The target is Cupin, from a Gammaproteobacteria bacterium.

Target sequence: MMNLFDNANLRWKRFTGNHHFNYPIDYESALLGARDDGHVDLLYRWAPNAYCHFHKHTAITTSLVLEGELHVMDIDPKTGEETQTKVRRPGDYACKLPGDVHMEKGGPEGALVLFNLFTKDGSLAETLSDEGQVLSESTIDQILRGKPSR

Starting minibinder sequence: DLFNLSEEELEELFEENGPDFLYELRKELRKFFEKRIKINISKIKFFINIQIVLYKFGFSFSEILEN

In silico complex, binder last:
């Protein structure tokens, strides 16, 4: 079991886009804890009006918005089209099952969100291309070893 | 203060008080989010711990917040 709550400071990793992505990506993640039974607790922080990568969840993923606003664009995995956009505010809780596909964006003040993941096979999420092709996979082993996963 | 209790202390409160604990938890969570209180590490740990305790007793966190 890994528990980083006993440290005085969170260790944030920053993720930004590159020339292969047509949207502004700027967010950070911090590992809060990971258990050998497949539970992972993460804190995510979006820059104002910036996105995370387009992705598909491969673990049961629950989220609680703590500060700011998180704008969620649900994507139909068969068509690639946005089916709806939701704005989530502090106190809003959601559960996403494996297979759910979306993009998330920080609101005008950014967003701070607590994520709790449960994986049976070590897979947490897949980063997708605009056409829905899997570009990379995030795993619990990568998080525990500190490697960039997106 | 509810937000400073350990996982074990929260579990004991739930066992001892049952539905009364859920009522008080819901009330305190609503006040917390309505006041836009700044989040620190102890509050984040509380949110993790209370989810674990609720699941042990057969409740989802969404059931607490959506009332």
């Amino acid at each position: 079991m890994m528990n980083l709550f006993d440290n005085a400071n969170l260790r944030w990793k920053r993720f930004t886009g590159n020339h292969h992505f047509n949207y502004p990506i700027d967010y950070e993640s911090a590992l809060l804890g990971a258990r050998d039974d497949g539970h992972v607790d993460l804190l995510y922080r979006w820059a104002p009006n910036a996105y995370c990568h387009f992705h598909k969840h491969t673990a049961i993923t629950t989220s609680l918005v703590l500060e700011g606003e998180l704008h969620v664009m649900d994507i139909d995995p068969k068509t690639g089209e946005e089916t709806q956009t939701k704005v989530r505010r502090p106190g809003d809780y959601a559960c996403k099952l494996p297979g759910d596909v979306h993009m998330e964006k920080g609101g005008p003040e950014g967003a701070l969100v607590l994520f709790n993941l449960f994986t049976k096979d070590g897979s947490l999420a897949e980063t997708l291309s605009d056409e829905g092709q899997v570009l990379s996979e995030s795993t619990i082993d990568q998080i525990l070893r500190g490697k960039p996963s997106r | 203060d509810l937000f400073n209790l350990s996982e074990e202390e929260l579990e004991e409160l739930f066992e001892e008080n049952g539905p009364d604990f859920l009522y008080e938890l819901r009330k305190e969570l609503r006040k917390f989010f309505e006041k836009r209180i700044k989040i620190n590490i102890s509050k984040i740990k509380f949110f993790i711990n209370i989810q674990i305790v609720l699941y042990k007793f057969g409740f989802s966190f969404s059931e607490i917040l959506e009332n």

All structures and binding effects described here were predicted by computation, and none is an experimental finding.

Against the target, the binder mutant carrying Lys38Tyr and Phe47Trp was predicted to perform worse than the starting design, which therefore remained the parent sequence for the next mutant. Lys38, in a loop, had grazed target Glu67, while Phe47, in helix 3, had rested on target Leu64 and Leu66. The mutant could not be placed reliably on the target. The larger tryptophan ring may have crowded the leucines, but either change could have been responsible.

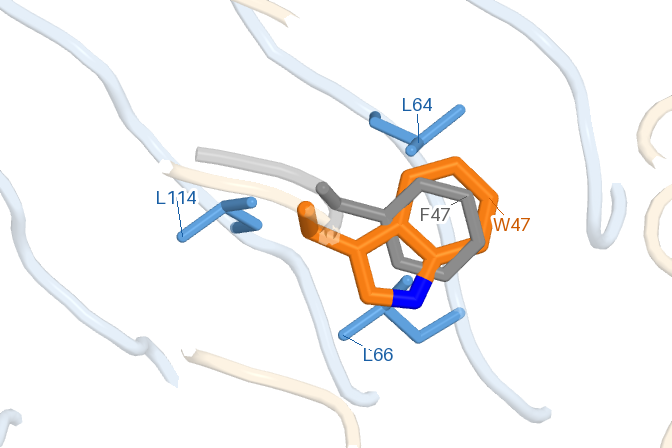
Phe47Trp overlaid on the parent pose near target Leu64, Leu66 and Leu114, with the old side chain gray, the new one orange and target residues blue. Only one of the repeated predictions is pictured each time, with dashes for its possible hydrogen bonds; the text follows the consensus of the predictions, so the two can differ.

Applied together, Ile52Trp and Phe61Glu were predicted to be about neutral for binding and were not kept. In helix 3, Ile52 had lacked a steady partner, whereas tryptophan lay against target His39, Asn116, Leu117 and Phe118. In helix 4, Phe61 had covered target Leu64 and Tyr93, whereas glutamate only brushed target Lys86, Arg88 and Tyr93. The binder shifted, its Glu7 pairing with target Arg35 and its Gln51 hydrogen bonding to the backbone of target Ser63, while its Ile39 let go of target Glu67. Gains and losses may have cancelled.

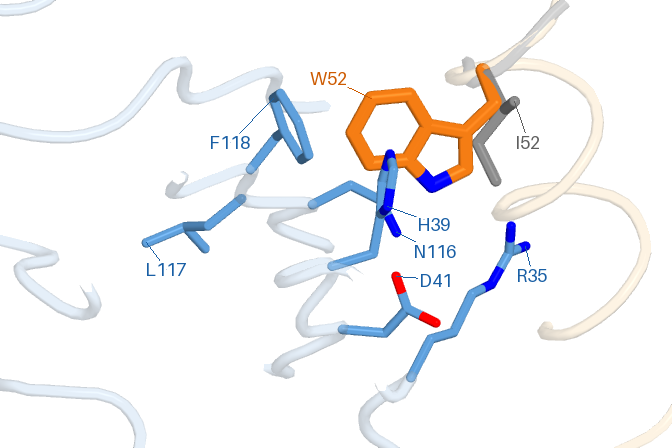
Ile52Trp near target His39, Asn116, Leu117 and Phe118, with the parent overlaid on the mutant's pose.

When Ile39Trp was compared with the parent sequence, the predicted advantage in binding went to the parent. The loop residue Ile39 had nestled against target Leu66, Glu67 and Leu112 and made a backbone hydrogen bond to that glutamate. No dependable binding arrangement emerged with tryptophan, suggesting that this spot suited a compact, branched side chain better than a broad ring.

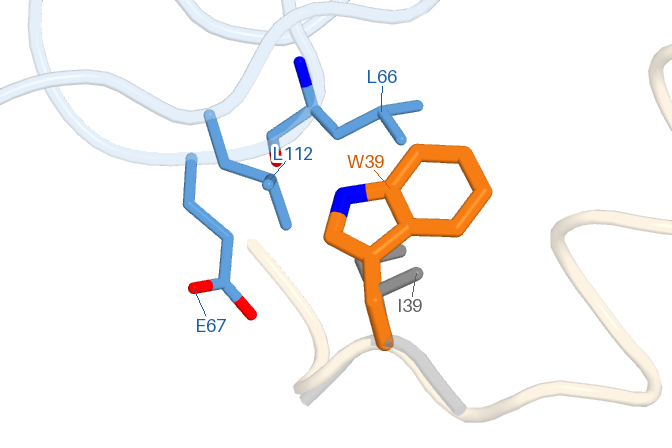
Ile39Trp overlaid on the parent pose beside target Leu66, Glu67 and Leu112.

The changes Lys38Tyr and Lys45Tyr were made to the binder, and the computed outcome was a decline in binding. Lys38 had only skimmed target Glu67, and Lys45, in helix 3, had made no lasting contact. The mutant's position on the target was uncertain, and these sparse contacts did not explain why.

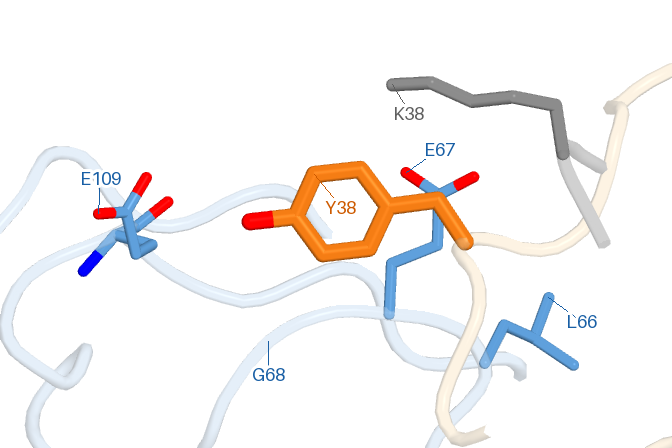
Lys38Tyr overlaid on the parent pose near target Leu66, Glu67, Gly68 and Glu109.

With Phe47Leu and Phe61Leu, the modelled interaction lost strength against the parent sequence. Both phenylalanines had leaned on target Leu64, with Phe47 also reaching target Leu66 and Phe61 target Tyr93. Leucine is hydrophobic too, but it is smaller and lacks a flat aromatic face. The mutant found no convincing fit, so hydrophobicity alone seemed insufficient at one or both positions.

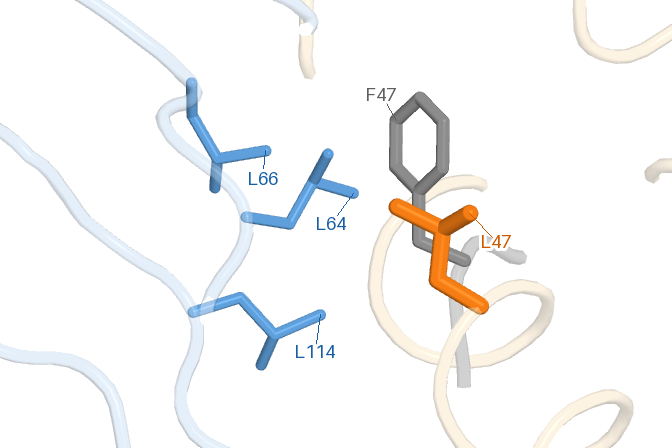
Phe47Leu beside target Leu64, Leu66 and Leu114.

The form with Phe33Met and Leu65Trp was predicted to perform worse against the target than the parent sequence. Phe33, in helix 2, had lain across target Leu64, Leu66, Pro90 and Gly91, while binder Leu65, in helix 4, had just reached the edge of that patch. No reliable complex was obtained. Losing the ring at 33 or adding bulk at 65 could each have disturbed the packing there.

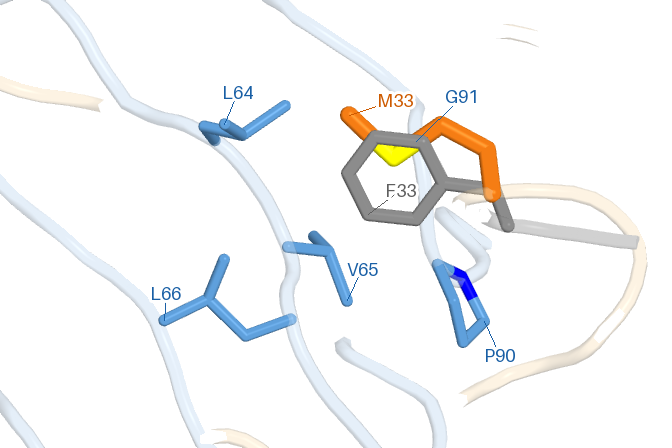
Phe33Met overlaid on the parent pose near target Leu64, Leu66, Pro90 and Gly91.

Applied alone to this binder, Phe33His was predicted to be detrimental to binding. Histidine kept a ring at the position facing target Leu64, Leu66, Pro90 and Gly91, yet the mutant had no well-defined placement. Its smaller, more polar ring was probably a poor match for this largely nonpolar surface.

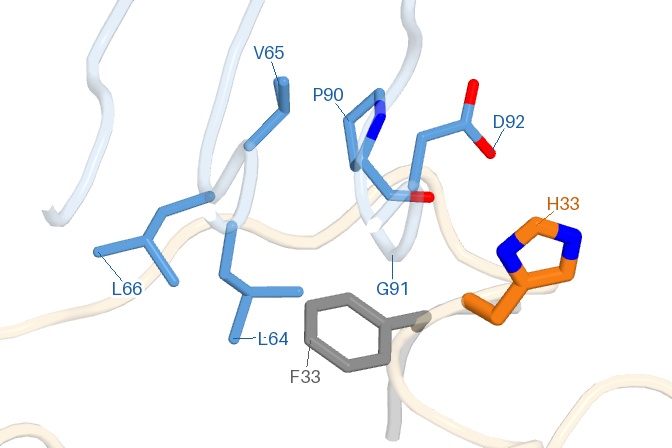
Phe33His overlaid on the parent pose near target Leu64, Leu66, Pro90 and Gly91.

Between Tyr55Arg and the parent sequence, a large advantage in predicted binding went to the mutant, which became the new parent. Tyr55, in helix 3, had made no consistent contact, but arginine settled against target His39. Its long chain and flat guanidinium group may have reached a surface that the stiffer tyrosine could not. The gain came even though binder Gln51 lost its hydrogen bond to target Asn116.

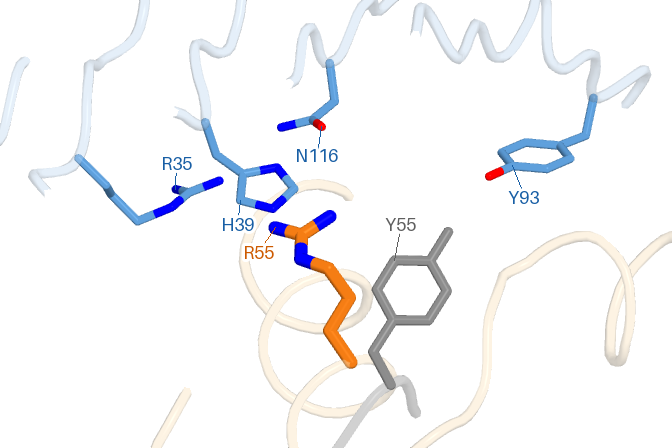
Tyr55Arg among target Arg35, His39, Tyr93 and Asn116.

Arg36His and Ile52Val were introduced into this new parent sequence, and the outcome was a steep decline in predicted binding. The loop residue Arg36 had rested on target Pro90, a contact that histidine did not maintain. Valine sat more closely against target Arg35 than Ile52 had, and binder Glu7 gained a salt bridge to the same arginine. These additions apparently failed to offset the loss in the loop.

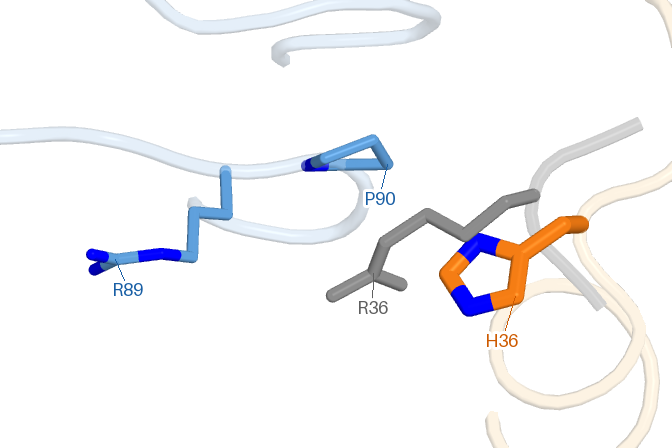
Arg36His beside target Arg89 and Pro90.

The modelled interaction of the Arg36Met mutant lost much of its strength against the parent sequence. With the arginine that had lain on target Pro90 replaced, the binder could not be positioned with confidence. Methionine is also long and flexible, so this single change suggested that arginine's charge or its guanidinium group mattered.

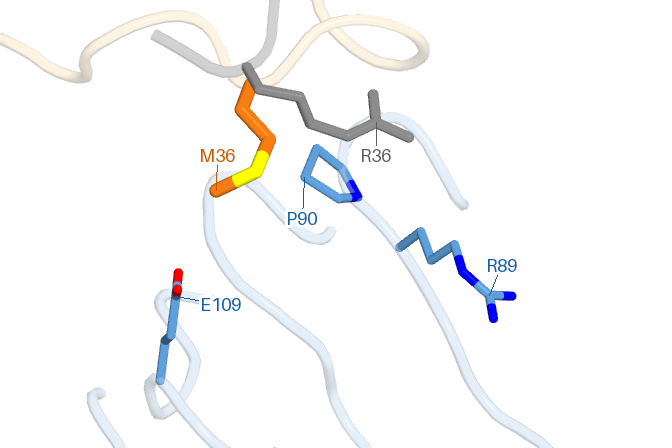
Arg36Met overlaid on the parent pose near target Arg89, Pro90 and Glu109.

Against the target, the Arg36Val and Ile52Met form was computed to perform far worse than the parent sequence. The short valine did not stay in touch with target Pro90, and binder Ile39 came away from target Leu112. Met52 did lean on target Arg35, while binder Ile44 met target Leu66 and binder Arg55 hydrogen bonded to target Asn116. Again, new contacts elsewhere seemed unable to make up for a loosened loop.

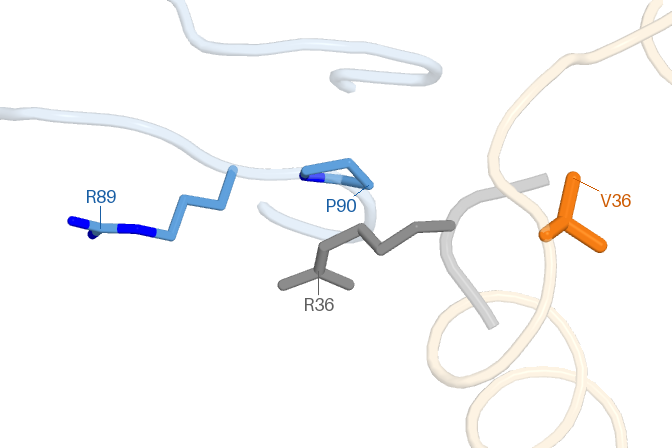
Arg36Val beside target Arg89 and Pro90.

In combination, Arg36Trp and Arg55Thr were predicted to be highly detrimental to binding. They removed the arginines that had met target Pro90 and His39, respectively, and left no trustworthy binding geometry. Single changes had shown both positions to be sensitive, so both may have contributed.

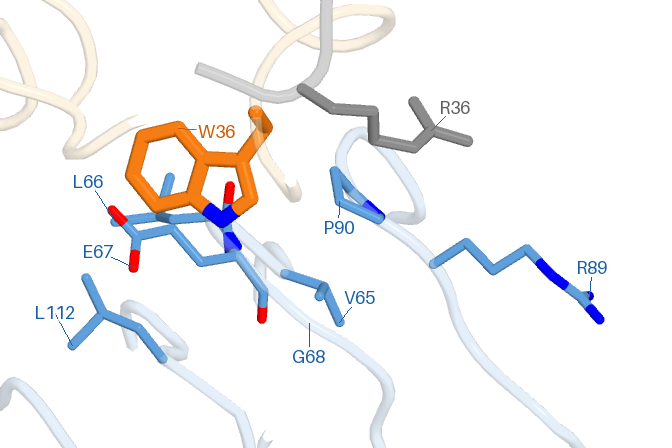
Arg36Trp overlaid on the parent pose near target Leu66, Glu67, Arg89 and Pro90.

Setting Arg36Phe against the parent sequence gave the parent a large advantage in predicted binding. Phenylalanine kept contact with target Pro90 and added Gly91, but the binder shifted. Its Phe33 left target Leu66, Pro90 and Gly91 and picked up Tyr93. The new ring may have displaced Phe33 from its patch, at a cost not repaid by a new salt bridge from binder Glu7 to target Arg35 or a hydrogen bond from binder Gln51 to target Thr62.

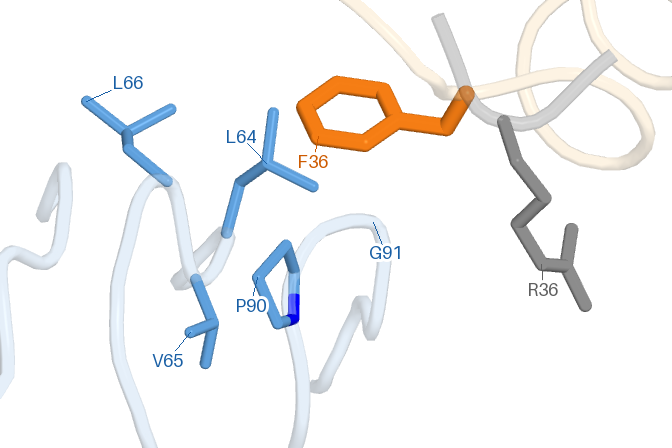
Arg36Phe near target Leu66, Pro90 and Gly91, with the parent overlaid on the mutant's pose.

The binder next received Lys45Asn and Leu65Val, and predicted binding fell sharply. In the current parent sequence, Lys45 lay against target Phe5, and Leu65 lightly touched target Leu64, Gly91 and Tyr93. Both replacements were shorter, and both favor helices less, so lost reach or less stable helices were plausible causes. The mutant's structure on the target was too uncertain to decide between them.

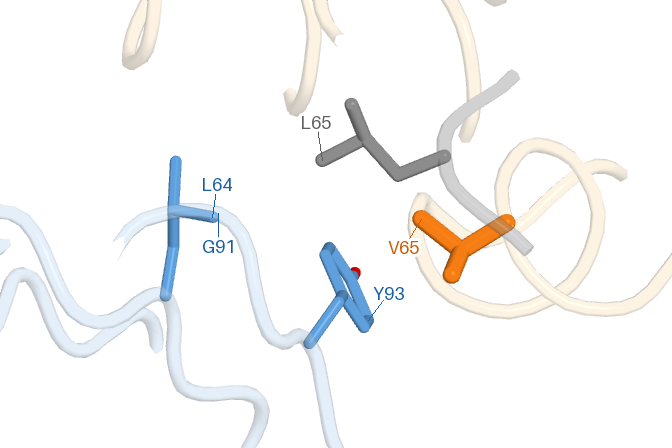
Leu65Val beside target Leu64, Gly91 and Tyr93.

With Ile41Leu and Phe61Ala, the computed interaction was far weaker than that of the parent sequence. Ile41, in helix 3, had pressed on target Phe5 and Leu10, whereas leucine only grazed Phe5 and Asn7. Ala61 retained target Tyr93 but lost Leu64, and binder Ile39 lost target Leu112. Thinner hydrophobic packing probably outweighed new contacts from binder Glu7 and Gln51 to target Arg35 and Asn116, respectively.

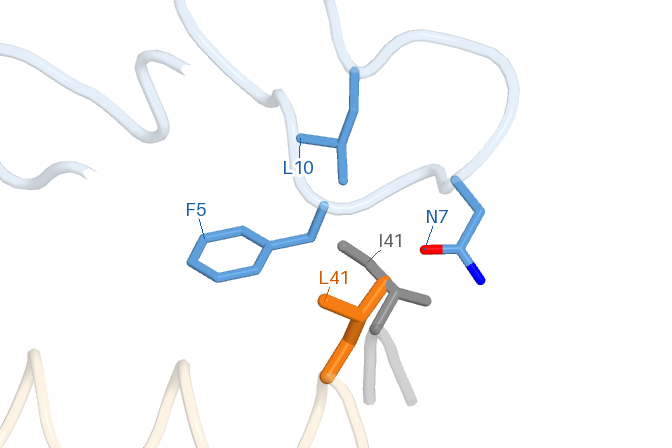
Ile41Leu beside target Phe5, Asn7 and Leu10.

The form carrying Ile52Asp and Ser62Ala was predicted to perform better against the target than the parent sequence, and both changes were carried forward. Ile52 had hardly reached target Arg35, whereas the negatively charged aspartate formed a salt bridge with it. In helix 4, Ala62 rested on target Tyr93 as serine had, and binder Leu65 now settled against that ring too. Charge pairing and a less polar, helix-favoring alanine could both have helped, but neither change was tested alone.

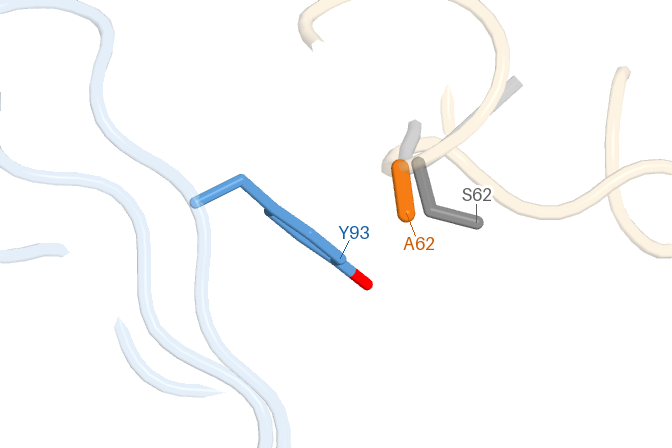
Ser62Ala beside target Tyr93.

Applied to this updated binder, Glu8Phe and Phe61Met were predicted to be beneficial for binding, and the mutant became the parent sequence. Position 8, in helix 1, had no steady contact with the target before or after. Met61 stayed on target Tyr93 but gave up phenylalanine's contact with target Leu64. The contacts did not account for the improvement, and neither change could be credited separately.

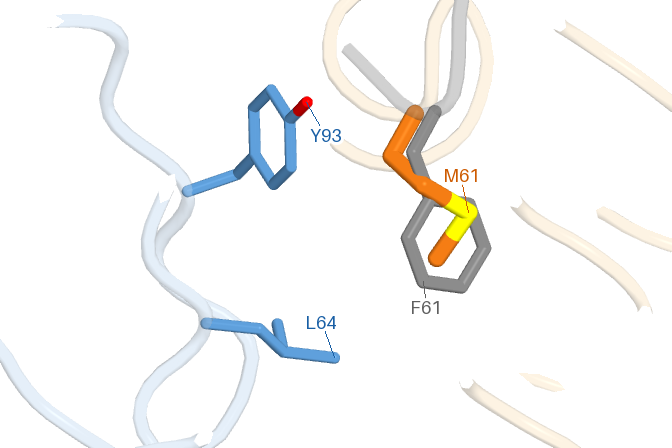
Phe61Met beside target Leu64 and Tyr93.

When the Lys45Gln and Gln51Asn mutant was weighed against the parent sequence, predicted binding strongly favored the parent. Lys45 had no stable partner in this parent, while Gln45 reached target Leu4. Gln51, in helix 3, had lightly touched target Thr62, Tyr93 and Leu114, but the shorter asparagine brushed only Tyr93. Lost reach at 51 or lost charge at 45 may have mattered, although such faint contacts hardly explained so large a drop.

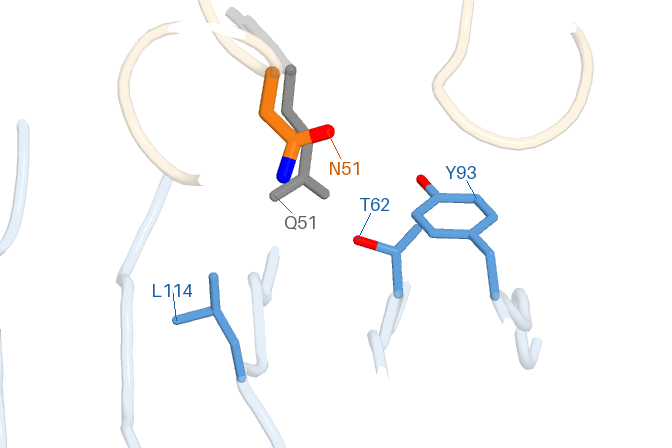
Gln51Asn beside target Thr62, Tyr93 and Leu114.

The best design overall carried Glu8Phe, Ile52Asp, Tyr55Arg, Phe61Met and Ser62Ala. It was predicted to bind far better than the starting design, and its interface was modelled with confidence.

Final sequence: DLFNLSEFELEELFEENGPDFLYELRKELRKFFEKRIKINISKIKFFINIQDVLRKFGFSMAEILEN

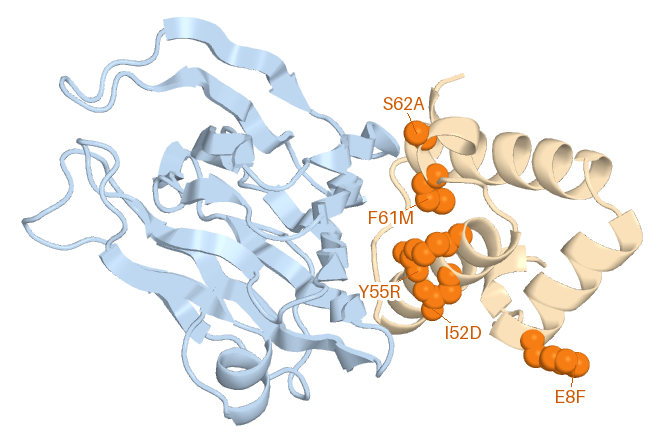
The whole final complex, with the target pale blue, the binder pale orange and the side chains that differ from the start shown as orange spheres.

Taken together, the predictions favored a binder with closely fitted hydrophobic side chains over the target's strands. Binder Phe33 and Phe47 covered target Leu64 and Leu66. Binder Ile39 combined nonpolar packing with a backbone hydrogen bond to target Glu67, and binder Ile41, Ile44 and Ile48 extended the packing across target Phe5, Leu43, Leu32 and Leu114. Around this core, the favored residues were arginine at 36 against target Pro90, arginine at 55 against target His39, and lysine at 38, which hydrogen bonded to the backbone of target Asn3. Aspartate at 52 opposite target Arg35, and methionine at 61 and alanine at 62 on target Tyr93, were also favored, though each arrived alongside another change.

The predictions argued most clearly against replacing binder Arg36, putting a polar ring at 33 or putting a bulky one at 39. Mutants altered at binder positions 38, 41, 45, 47, 51 or 65 also fared worse, but always as double changes, so those warnings were less specific. Extra contacts were a poor guide by themselves, since several mutants gained salt bridges or hydrogen bonds while losing existing packing, and their predicted binding fell.